A tyrosine near the C terminus of this target, a PIN domain-containing protein from Chloroflexota, stands out at the binding site, with leucine and isoleucine side chains on one side and lysine and arginine on the other. The starting design is a 74-residue minibinder that lays three helices across this surface and a neighbouring glycine-rich loop. Every structure and binding verdict here comes from computation, with nothing measured at the bench.

Target sequence: MAQRSLRIFVDTSVIIAAVLSPSGGARQVFLLGEAGILHLIVGSNVLREADEVVRRKIPESLPLLAQLLTASHIETSRKPTEKESKTAQTHVLYLPDALVLAEAIATQPDWFITHDKEHFLNQRSNMQLSFAIGTPGDLILAIKANYRDS

Starting binder: NEAERILRLLAELFENRVREYRRWRREYADDDEAESEFAREYRERDSEDGLALMYELIVDYARHHGLPVPFRLQ

Folding the sequences together gives this model.
């Protein structure tokens, strides 16, 4: 339907950046989720990894992590199929990132946002996926351009 | 209307983010070890212009919908 919110799959690196940086692009993407302009989605592997990283590195920020996820109305994606997992592995050799990509594929998002240069951003021109891959900043700039072009 | 409601919410949330950022910045100014190497790495990966981009997005949103910009322009 013509008026749906963009569907944004958020990887672990973006969640961690949002927790750690109040002024960064990642935190502002969560603001757009709170406002209902964006529909944010994560997979169960992303959630588990984010929880593990915060507990290990910045446990005092566990309440903030919970607040960002709740306030943004974030959706948890379904488990990817075997086909979706195999498709992800054709693009990413590092298994943990391939699992995250499989969750993104299962979501059928408009964007996959990440800060992972090695496995996603630097490889995106070689991936022929049905969605955009970029940073939180790339997404915000694309949204701004959309408002200005009309 | 819906666009007016969203614009008011965006402005409110943005102003809260600016206040949160100002509190966070004051903490780092008063504590040499407030920002770990782990935290710095993630902050450096993320856009340092995030709040500026969000301000511009809210202005663009307002103009796109024919609504008044919700900030005092400086």
């Amino acid at each position: 339907m013509a008026q749906r919110s963009l569907r944004i799959f958020v990887d672990t690196s973006v969640i961690i950046a949002a927790v750690l940086s109040p002024s960064g692009g990642a935190r502002q993407v969560f603001l757009l989720g709170e406002a209902g302009i964006l529909h944010l989605i994560v997979g169960s592997n992303v959630l588990r990894e984010a929880d593990e990283v915060v507990r290990r590195k910045i446990p005092e920020s566990l309440p903030l992590l919970a607040q960002l996820l709740t306030a943004s109305h974030i959706e948890t994606s379904r488990k990817p199929t075997e086909k979706e997992s195999k498709t992800a592995q054709t693009h990413v050799l590092y298994l943990p990132d391939a699992l995250v990509l499989a969750e993104a594929i299962a979501t059928q998002p408009d964007w996959f946002i990440t800060h992972d240069k090695e496995h996603f951003l630097n490889q995106r021109s070689n991936m022929q996926l049905s969605f955009a891959i970029g940073t939180p900043g790339d997404l915000i700039l694309a949204i701004k351009a959309n408002y200005r072009d009309s | 209307n819906e666009a007016e409601r969203i614009l008011r919410l965006l402005a409110e949330l943005f102003e809260n983010r600016v206040r949160e950022y100002r509190r966070w910045r004051r903490e780092y100014a008063d504590d040499d070890e407030a920002e770990s190497e782990f935290a710095r790495e993630y902050r450096e990966r993320d856009s340092e212009d995030g709040l500026a981009l969000m301000y511009e997005l809210i202005v663009d949103y307002a103009r796109h919908h024919g609504l008044p910009v919700p900030f005092r322009l400086q």

Each round is compared with the parent sequence, meaning the best design up to that point. All substitutions are in the binder.

## Round 1: Y61V

Y61V comes out behind in the prediction. On the binder's third helix, Y61 lies against both I37 and Y147 of the target. Valine still touches Y147 but no longer reaches I37, and binder L53 loses target I140. The branched side chain is suitably nonpolar but probably too short to span the patch.

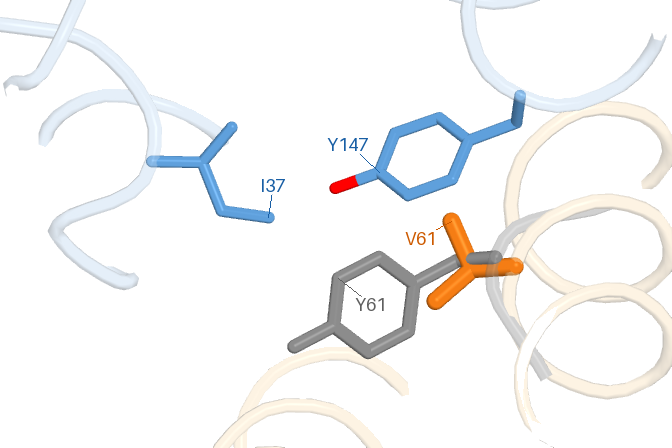
Y61V with target I37 and Y147, showing the old side chain in gray, the new one in orange and target residues in blue. Each close-up shows one of several predicted models, with close polar atoms joined by dashes; the discussion ignores those that don't recur across predictions.

## Round 2: I6V, E20K, L57Y, D60N

With I6V, E20K, L57Y and D60N together, predicted affinity falls sharply. The variant cannot be placed reliably, so only the parent's contacts offer clues. There, binder E20 pairs with target R27, and binder D60 with target K144 and R148, so one salt-bridging charge is reversed and another erased. The size changes affect binder I6, on target I37, and binder L57, among target L32, I143, K144 and Y147. Any of these could contribute.

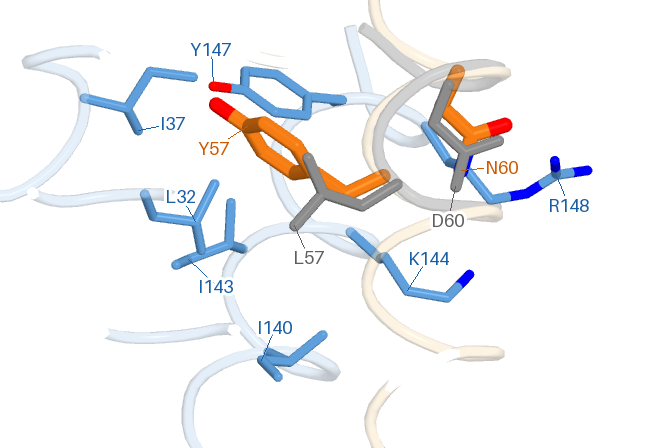
L57Y and D60N laid onto the parent's pose, near target L32, I143, K144, Y147 and R148.

## Round 3: Y61H

Y61H lands far behind in the prediction. Histidine stays against target Y147 and even hydrogen bonds to it, but gives up target I37. Binder D60 also loses its salt bridge to target R148. A smaller, more polar ring seems a poor match for this hydrophobic spot, despite the added bond.

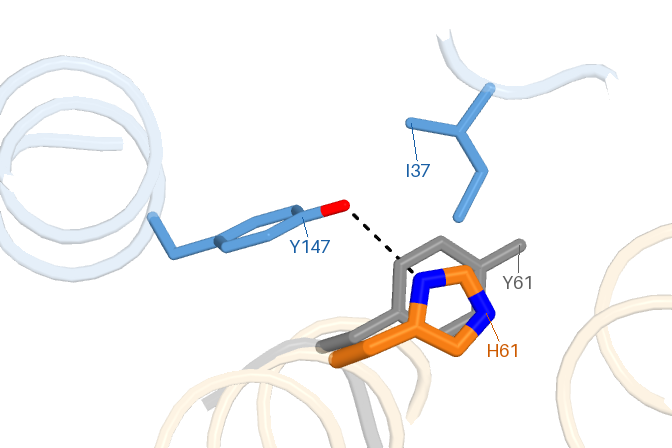
Y61H beside target I37 and Y147.

## Round 4: L9K, A39E, G50A, L57Y

Predicted affinity falls with L9K, A39E, G50A and L57Y. Binder K9 and Y57 keep their predecessors' partners. Binder E39 still touches target L20 but brings a negative charge close to target E60. With alanine at position 50, both that residue and binder L51 lose their backbone hydrogen bonds to target S23. Repulsion and the lost backbone pairing are both plausible causes.

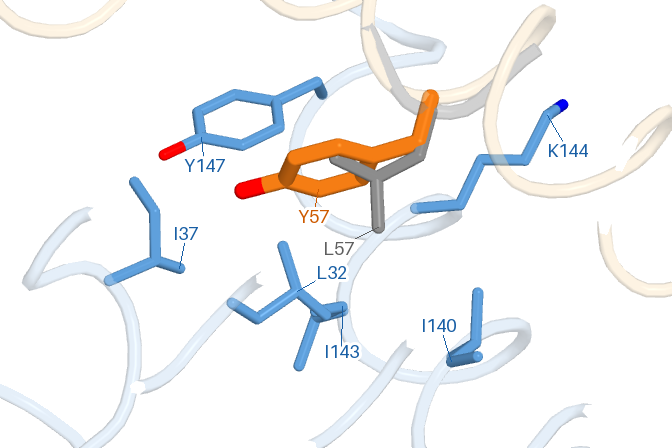
L57Y among target L32, I37, I140, I143, K144 and Y147.

## Round 5: R17K, Y21W, D46Y, E48D

The combination of R17K, Y21W, D46Y and E48D trails the parent in the prediction. Binder D46, in the loop after the second helix, hydrogen bonds to target H115 and the backbone of target G25 and A26. Aspartate suits such a site because its carboxylate can accept bonds from backbone NH groups. Tyrosine merely rests on H115, although binder D48 picks up a bond to G25.

Binder K17 also loses the salt bridge to target E34 and sits near the positive target R27, while binder W21 keeps target P22 and S23. The loss of the D46 network is a reasonable suspect, but it is not isolated.

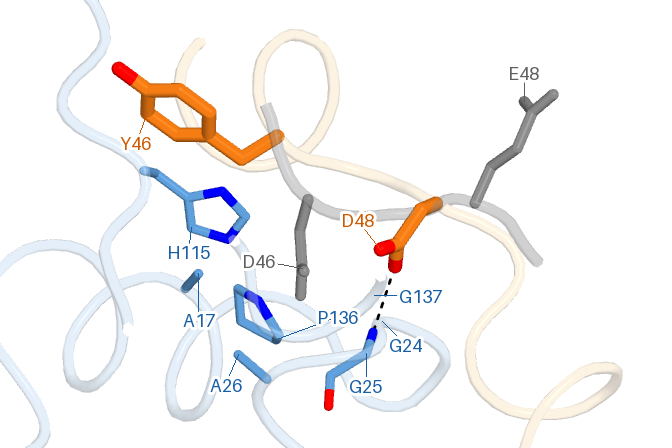
D46Y and E48D near target G24, G25, A26 and H115.

## Round 6: D60E

D60E leaves predicted affinity about level, and the parent stays. The longer acid still lies against target K144 and R148 but forms no salt bridge with either. Those particular pairings may be worth little, as is common for charges exposed to water.

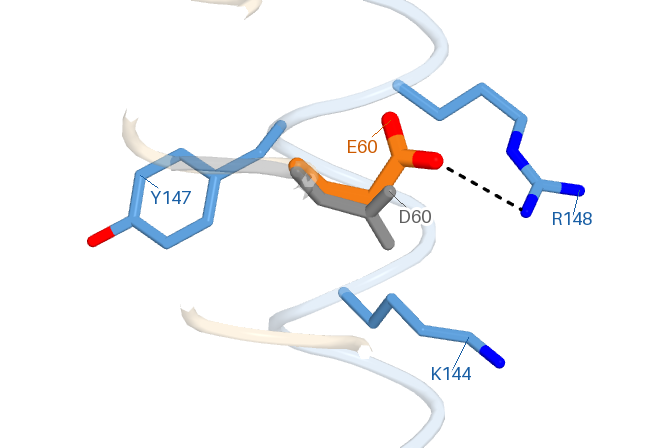
D60E with target K144, Y147 and R148.

## Round 7: L10S

The prediction hardly moves for L10S, which is not adopted. On the first helix, binder L10 covers target A35 and I37, whereas serine only grazes them and L31. This packing appears dispensable, perhaps because binder I6, L9 and Y61 cover the same patch.

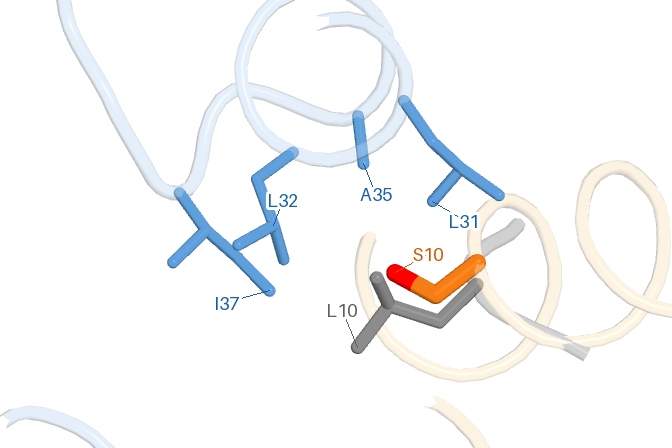
L10S facing target L31, L32, A35 and I37.

## Round 8: Y61N

Y61N brings a steep drop in predicted affinity. No dependable binding arrangement emerges, so there are no new contacts to read. Asparagine is small and polar, and presumably cannot replace the ring between target I37 and Y147. Both polar replacements here fare worse than valine, suggesting that hydrophobicity matters as well as reach.

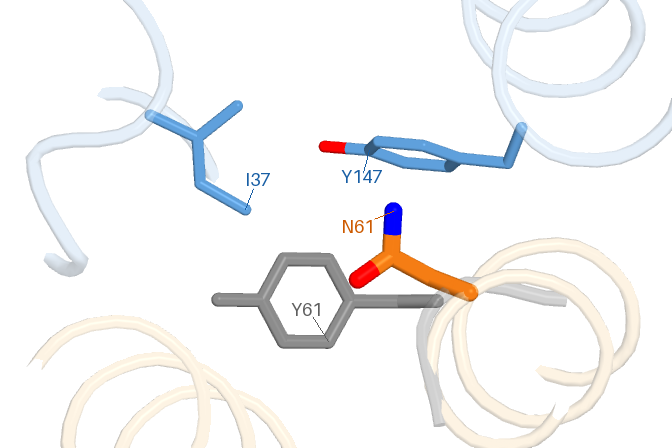
Y61N laid onto the parent's pose, beside target I37 and Y147.

## Round 9: F38W, R43N, E56D, L57Y

Together, F38W, R43N, E56D and L57Y come out far behind in the prediction. On the second helix, binder W38 keeps target I16, L20, V53 and K57 and adds I58. Binder Y57 adds a hydrogen bond to target Y147. However, binder N43 all but leaves target S21, the shorter binder D56 loses the salt bridge to target K144, and packing on target A17, I37 and I140 thins elsewhere. The bulkier rings may be nudging the helices out of place, though no single substitution can be blamed.

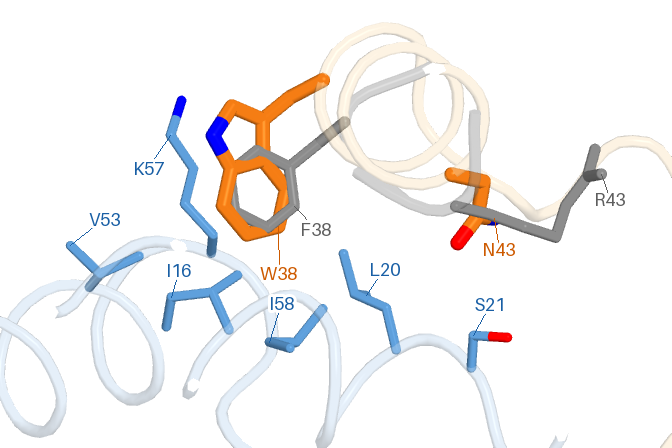
F38W and R43N near target I16, L20, S21, V53, K57 and I58.

## Round 10: Y42L

Y42L roughly ties with the parent in the prediction and is set aside. Leucine at this second-helix position keeps target I16, A17 and L20 while losing S13, and binder F38 slips off L20. A medium-sized hydrophobic side chain seems sufficient here.

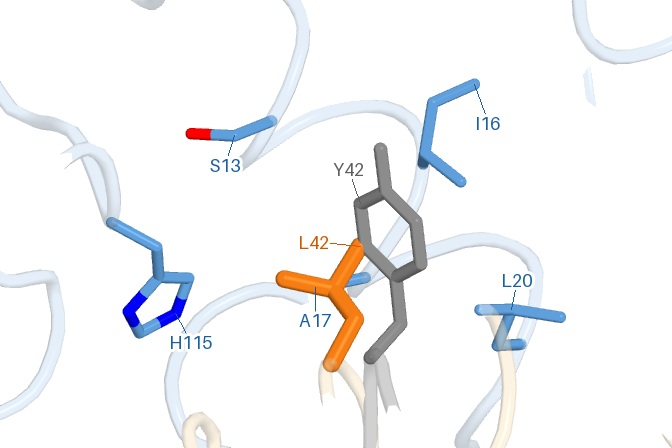
Y42L against target S13, I16, A17 and L20.

## Round 11: R17N

Predicted affinity rises with R17N, and this variant becomes the parent sequence. On the first helix, arginine forms a salt bridge with target E34. Asparagine trades it for hydrogen bonds to target Q28 and the backbone of target P22, while keeping contact with L31.

A short amide can both donate and accept hydrogen bonds and has less flexibility to lose than arginine, which may explain the gain. Removing a positive charge near target R27 could also help. The improvement comes even though binder L13 and M54 give up some packing, including on target L31.

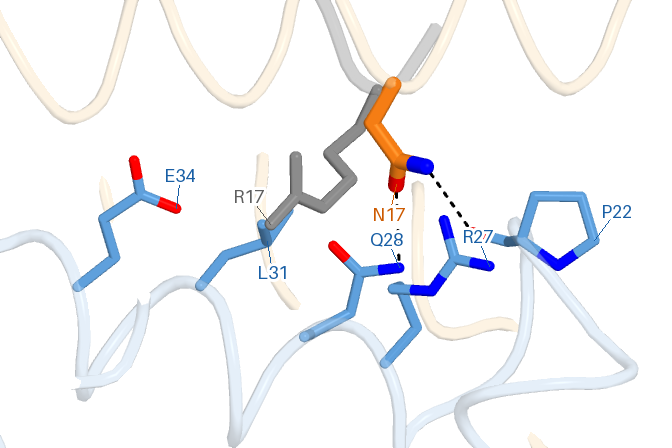
R17N among target P22, R27, Q28, L31 and E34.

## Round 12: Y21F, Y42F, R45I, L57M

Y21F, Y42F, R45I and L57M together cut predicted affinity heavily. Binder F21 keeps target P22 and S23, but binder F42 loses target S13 and A17, and binder I45 lets go of target H115. Binder M57 holds target L32 and I143 without reaching K144 or Y147. The bond from binder N17 to target Q28 also disappears. The damage is spread across all three helices and may be cumulative.

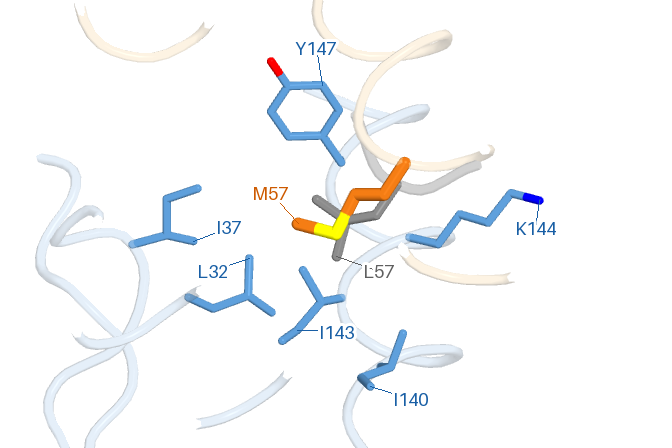
L57M with target L32, I143, K144 and Y147.

## Round 13: Y61F

Y61F is essentially neutral in the prediction, so the parent keeps its tyrosine. Phenylalanine touches both target I37 and Y147, which valine and histidine fail to do. The hydroxyl therefore looks optional, and the large hydrophobic ring is probably what counts.

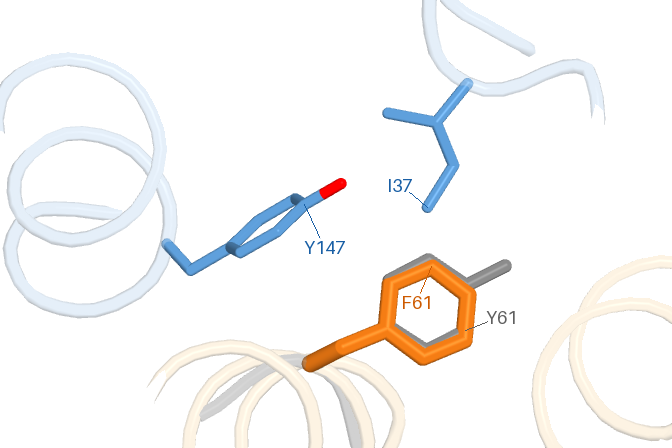
Y61F beside target I37 and Y147.

## Round 14: N1S, R45M, E48D, L51I

N1S, R45M, E48D and L51I come out ahead in the prediction, and all four pass into the parent sequence. Binder position 1 has no lasting target contact before or after. Binder M45 rests on target H115 as arginine did, and binder I51 preserves the packing and backbone bond with target S23.

The clearest change is in the binder's loop, where E48 bonds to the backbone of target G137 but sits close to the negative target D138. The shorter D48 only brushes the surface, giving up both the bond and the close approach of like charges. Relief of repulsion could explain the gain, but E48D is never tested alone and also appears in the losing variant of round 5.

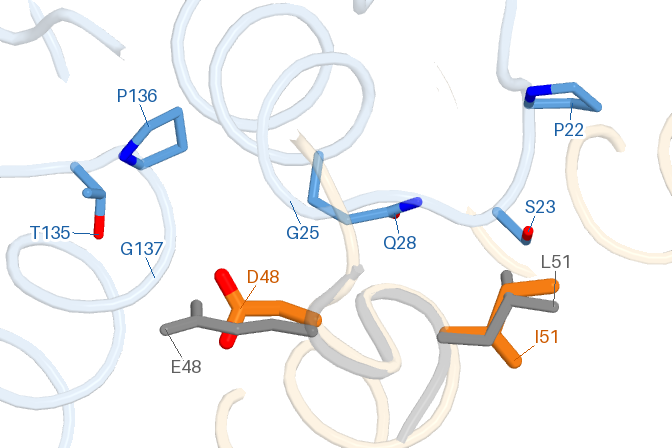
E48D and L51I near target S23, G25, T135 and G137.

## Round 15: D60E

On the updated parent, D60E again makes no real difference to predicted affinity and is not kept. Glutamate retains the salt bridge to target R148, and its packing moves from target Y147 and R148 to K144. Either acid seems acceptable beside this basic patch.

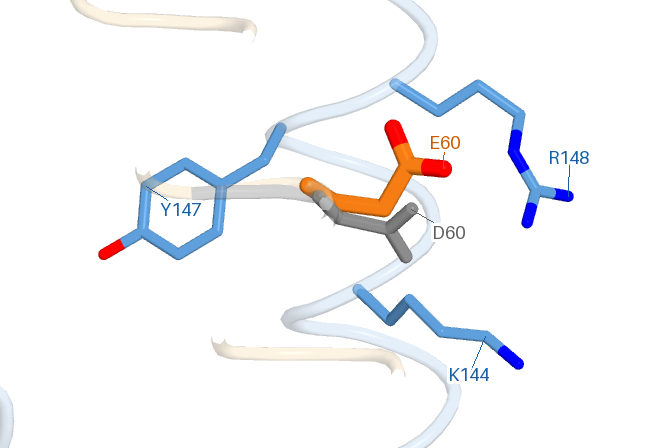
D60E next to target K144, Y147 and R148.

## Round 16: E20V, D46L, L57V, Y61F

Predicted affinity plunges with E20V, D46L, L57V and Y61F, and the complex has no trustworthy model. Valine cannot form binder E20's salt bridge to target R27, and leucine cannot supply binder D46's side-chain bonds to target G25, A26 and H115. L57V shortens a side chain that reaches from target L32 to Y147. Since Y61F is neutral alone, the other three are likelier causes.

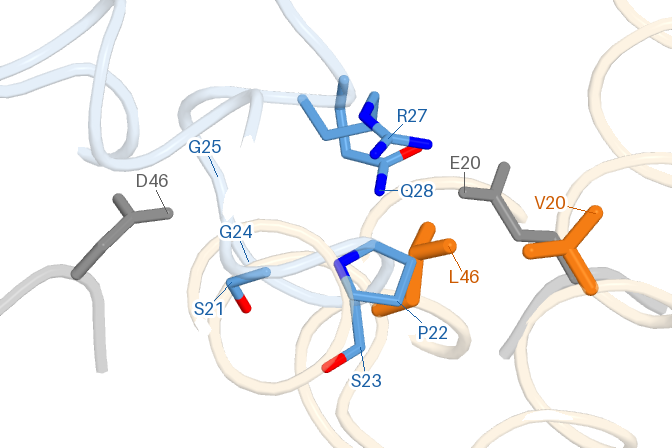
D46L and E20V laid onto the parent's pose, near target P22, G24, G25 and R27.

## Round 17: G50A

G50A falls behind the parent in the prediction. At the start of the third helix, binder G50 makes a backbone hydrogen bond with target S23. Alanine touches target G24 instead and loses that bond, as in round 4. Binder E20 and M45 also lose packing on target P22 and H115, and new bonds from binder N17 and E44 do not compensate. The backbones probably approach too closely to accommodate a methyl group comfortably.

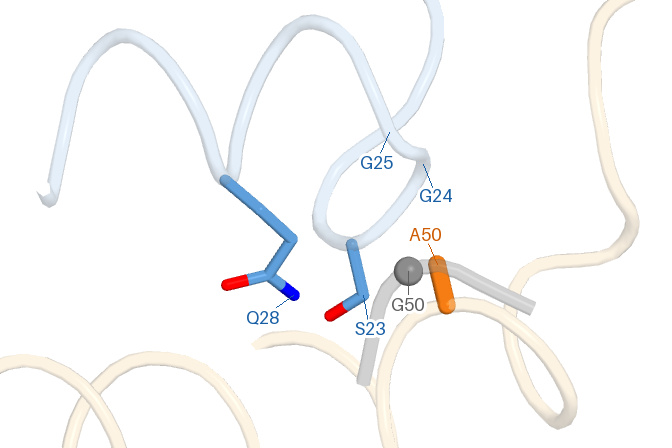
G50A near target S23, G24, G25 and Q28.

## Round 18: I6L, N17D, E20Y, E56Q

The prediction puts I6L, N17D, E20Y and E56Q far behind. Binder D17 gains a salt bridge with target R27 but loses the hydrogen bonds to target P22 and Q28. Binder Y20 and Q56 forfeit salt bridges to target R27 and K144, respectively. Binder L6 makes only glancing contact with target I37, and binder Y61 loses it altogether. The new charge pair apparently cannot offset these combined losses.

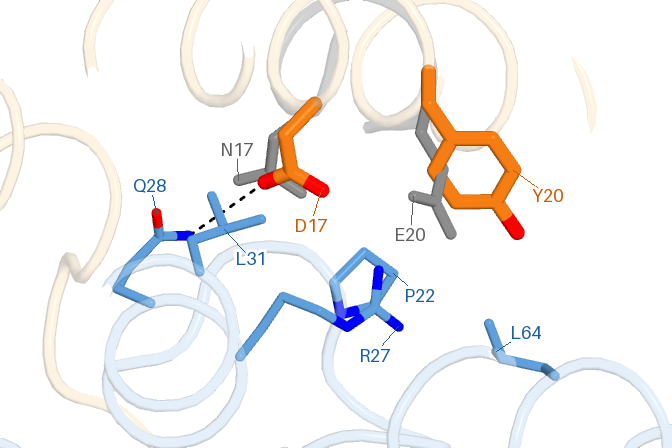
N17D and E20Y near target P22, R27, Q28 and L31.

## The resulting design

The best design overall is the round 14 variant, carrying N1S, R17N, R45M, E48D and L51I. It comes out ahead of the starting binder in the prediction, and its interface is modelled with confidence.

Final binder: SEAERILRLLAELFENNVREYRRWRREYADDDEAESEFAREYREMDSDDGIALMYELIVDYARHHGLPVPFRLQ

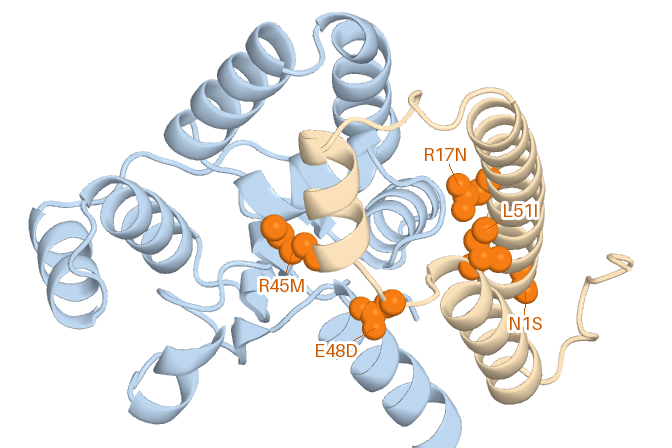
The whole final complex, with the target in pale blue, the binder in pale orange and side chains that differ from the start as orange spheres.

## What this target wants

The predictions favor a large hydrophobic ring, tyrosine or phenylalanine, at binder position 61 to span target I37 and Y147. Around the target's P22 to Q28 stretch, they favor compact residues that allow hydrogen bonding: asparagine at binder position 17, and glycine at 50 for backbone pairing with target S23. Single substitutions support each of these preferences.

The evidence is less direct for binder D46, which bonds to target G25, A26 and H115, for binder L57, which fills the space between target L32, I143 and Y147, and for the salt bridges from binder E20 and E56 to target R27 and K144. Every variant that changes them loses in the prediction, but always with other substitutions present. Binder F38 and Y42 cover the hydrophobic patch at target I16 and L20, and leucine can stand in at 42. Binder position 10 tolerates serine, and 60 takes either acid.

The predictions argue against small or polar residues at binder position 61 and even a methyl group at 50. More tentatively, they discourage replacing D46 with a hydrophobic residue or placing acids close to target E60 and D138.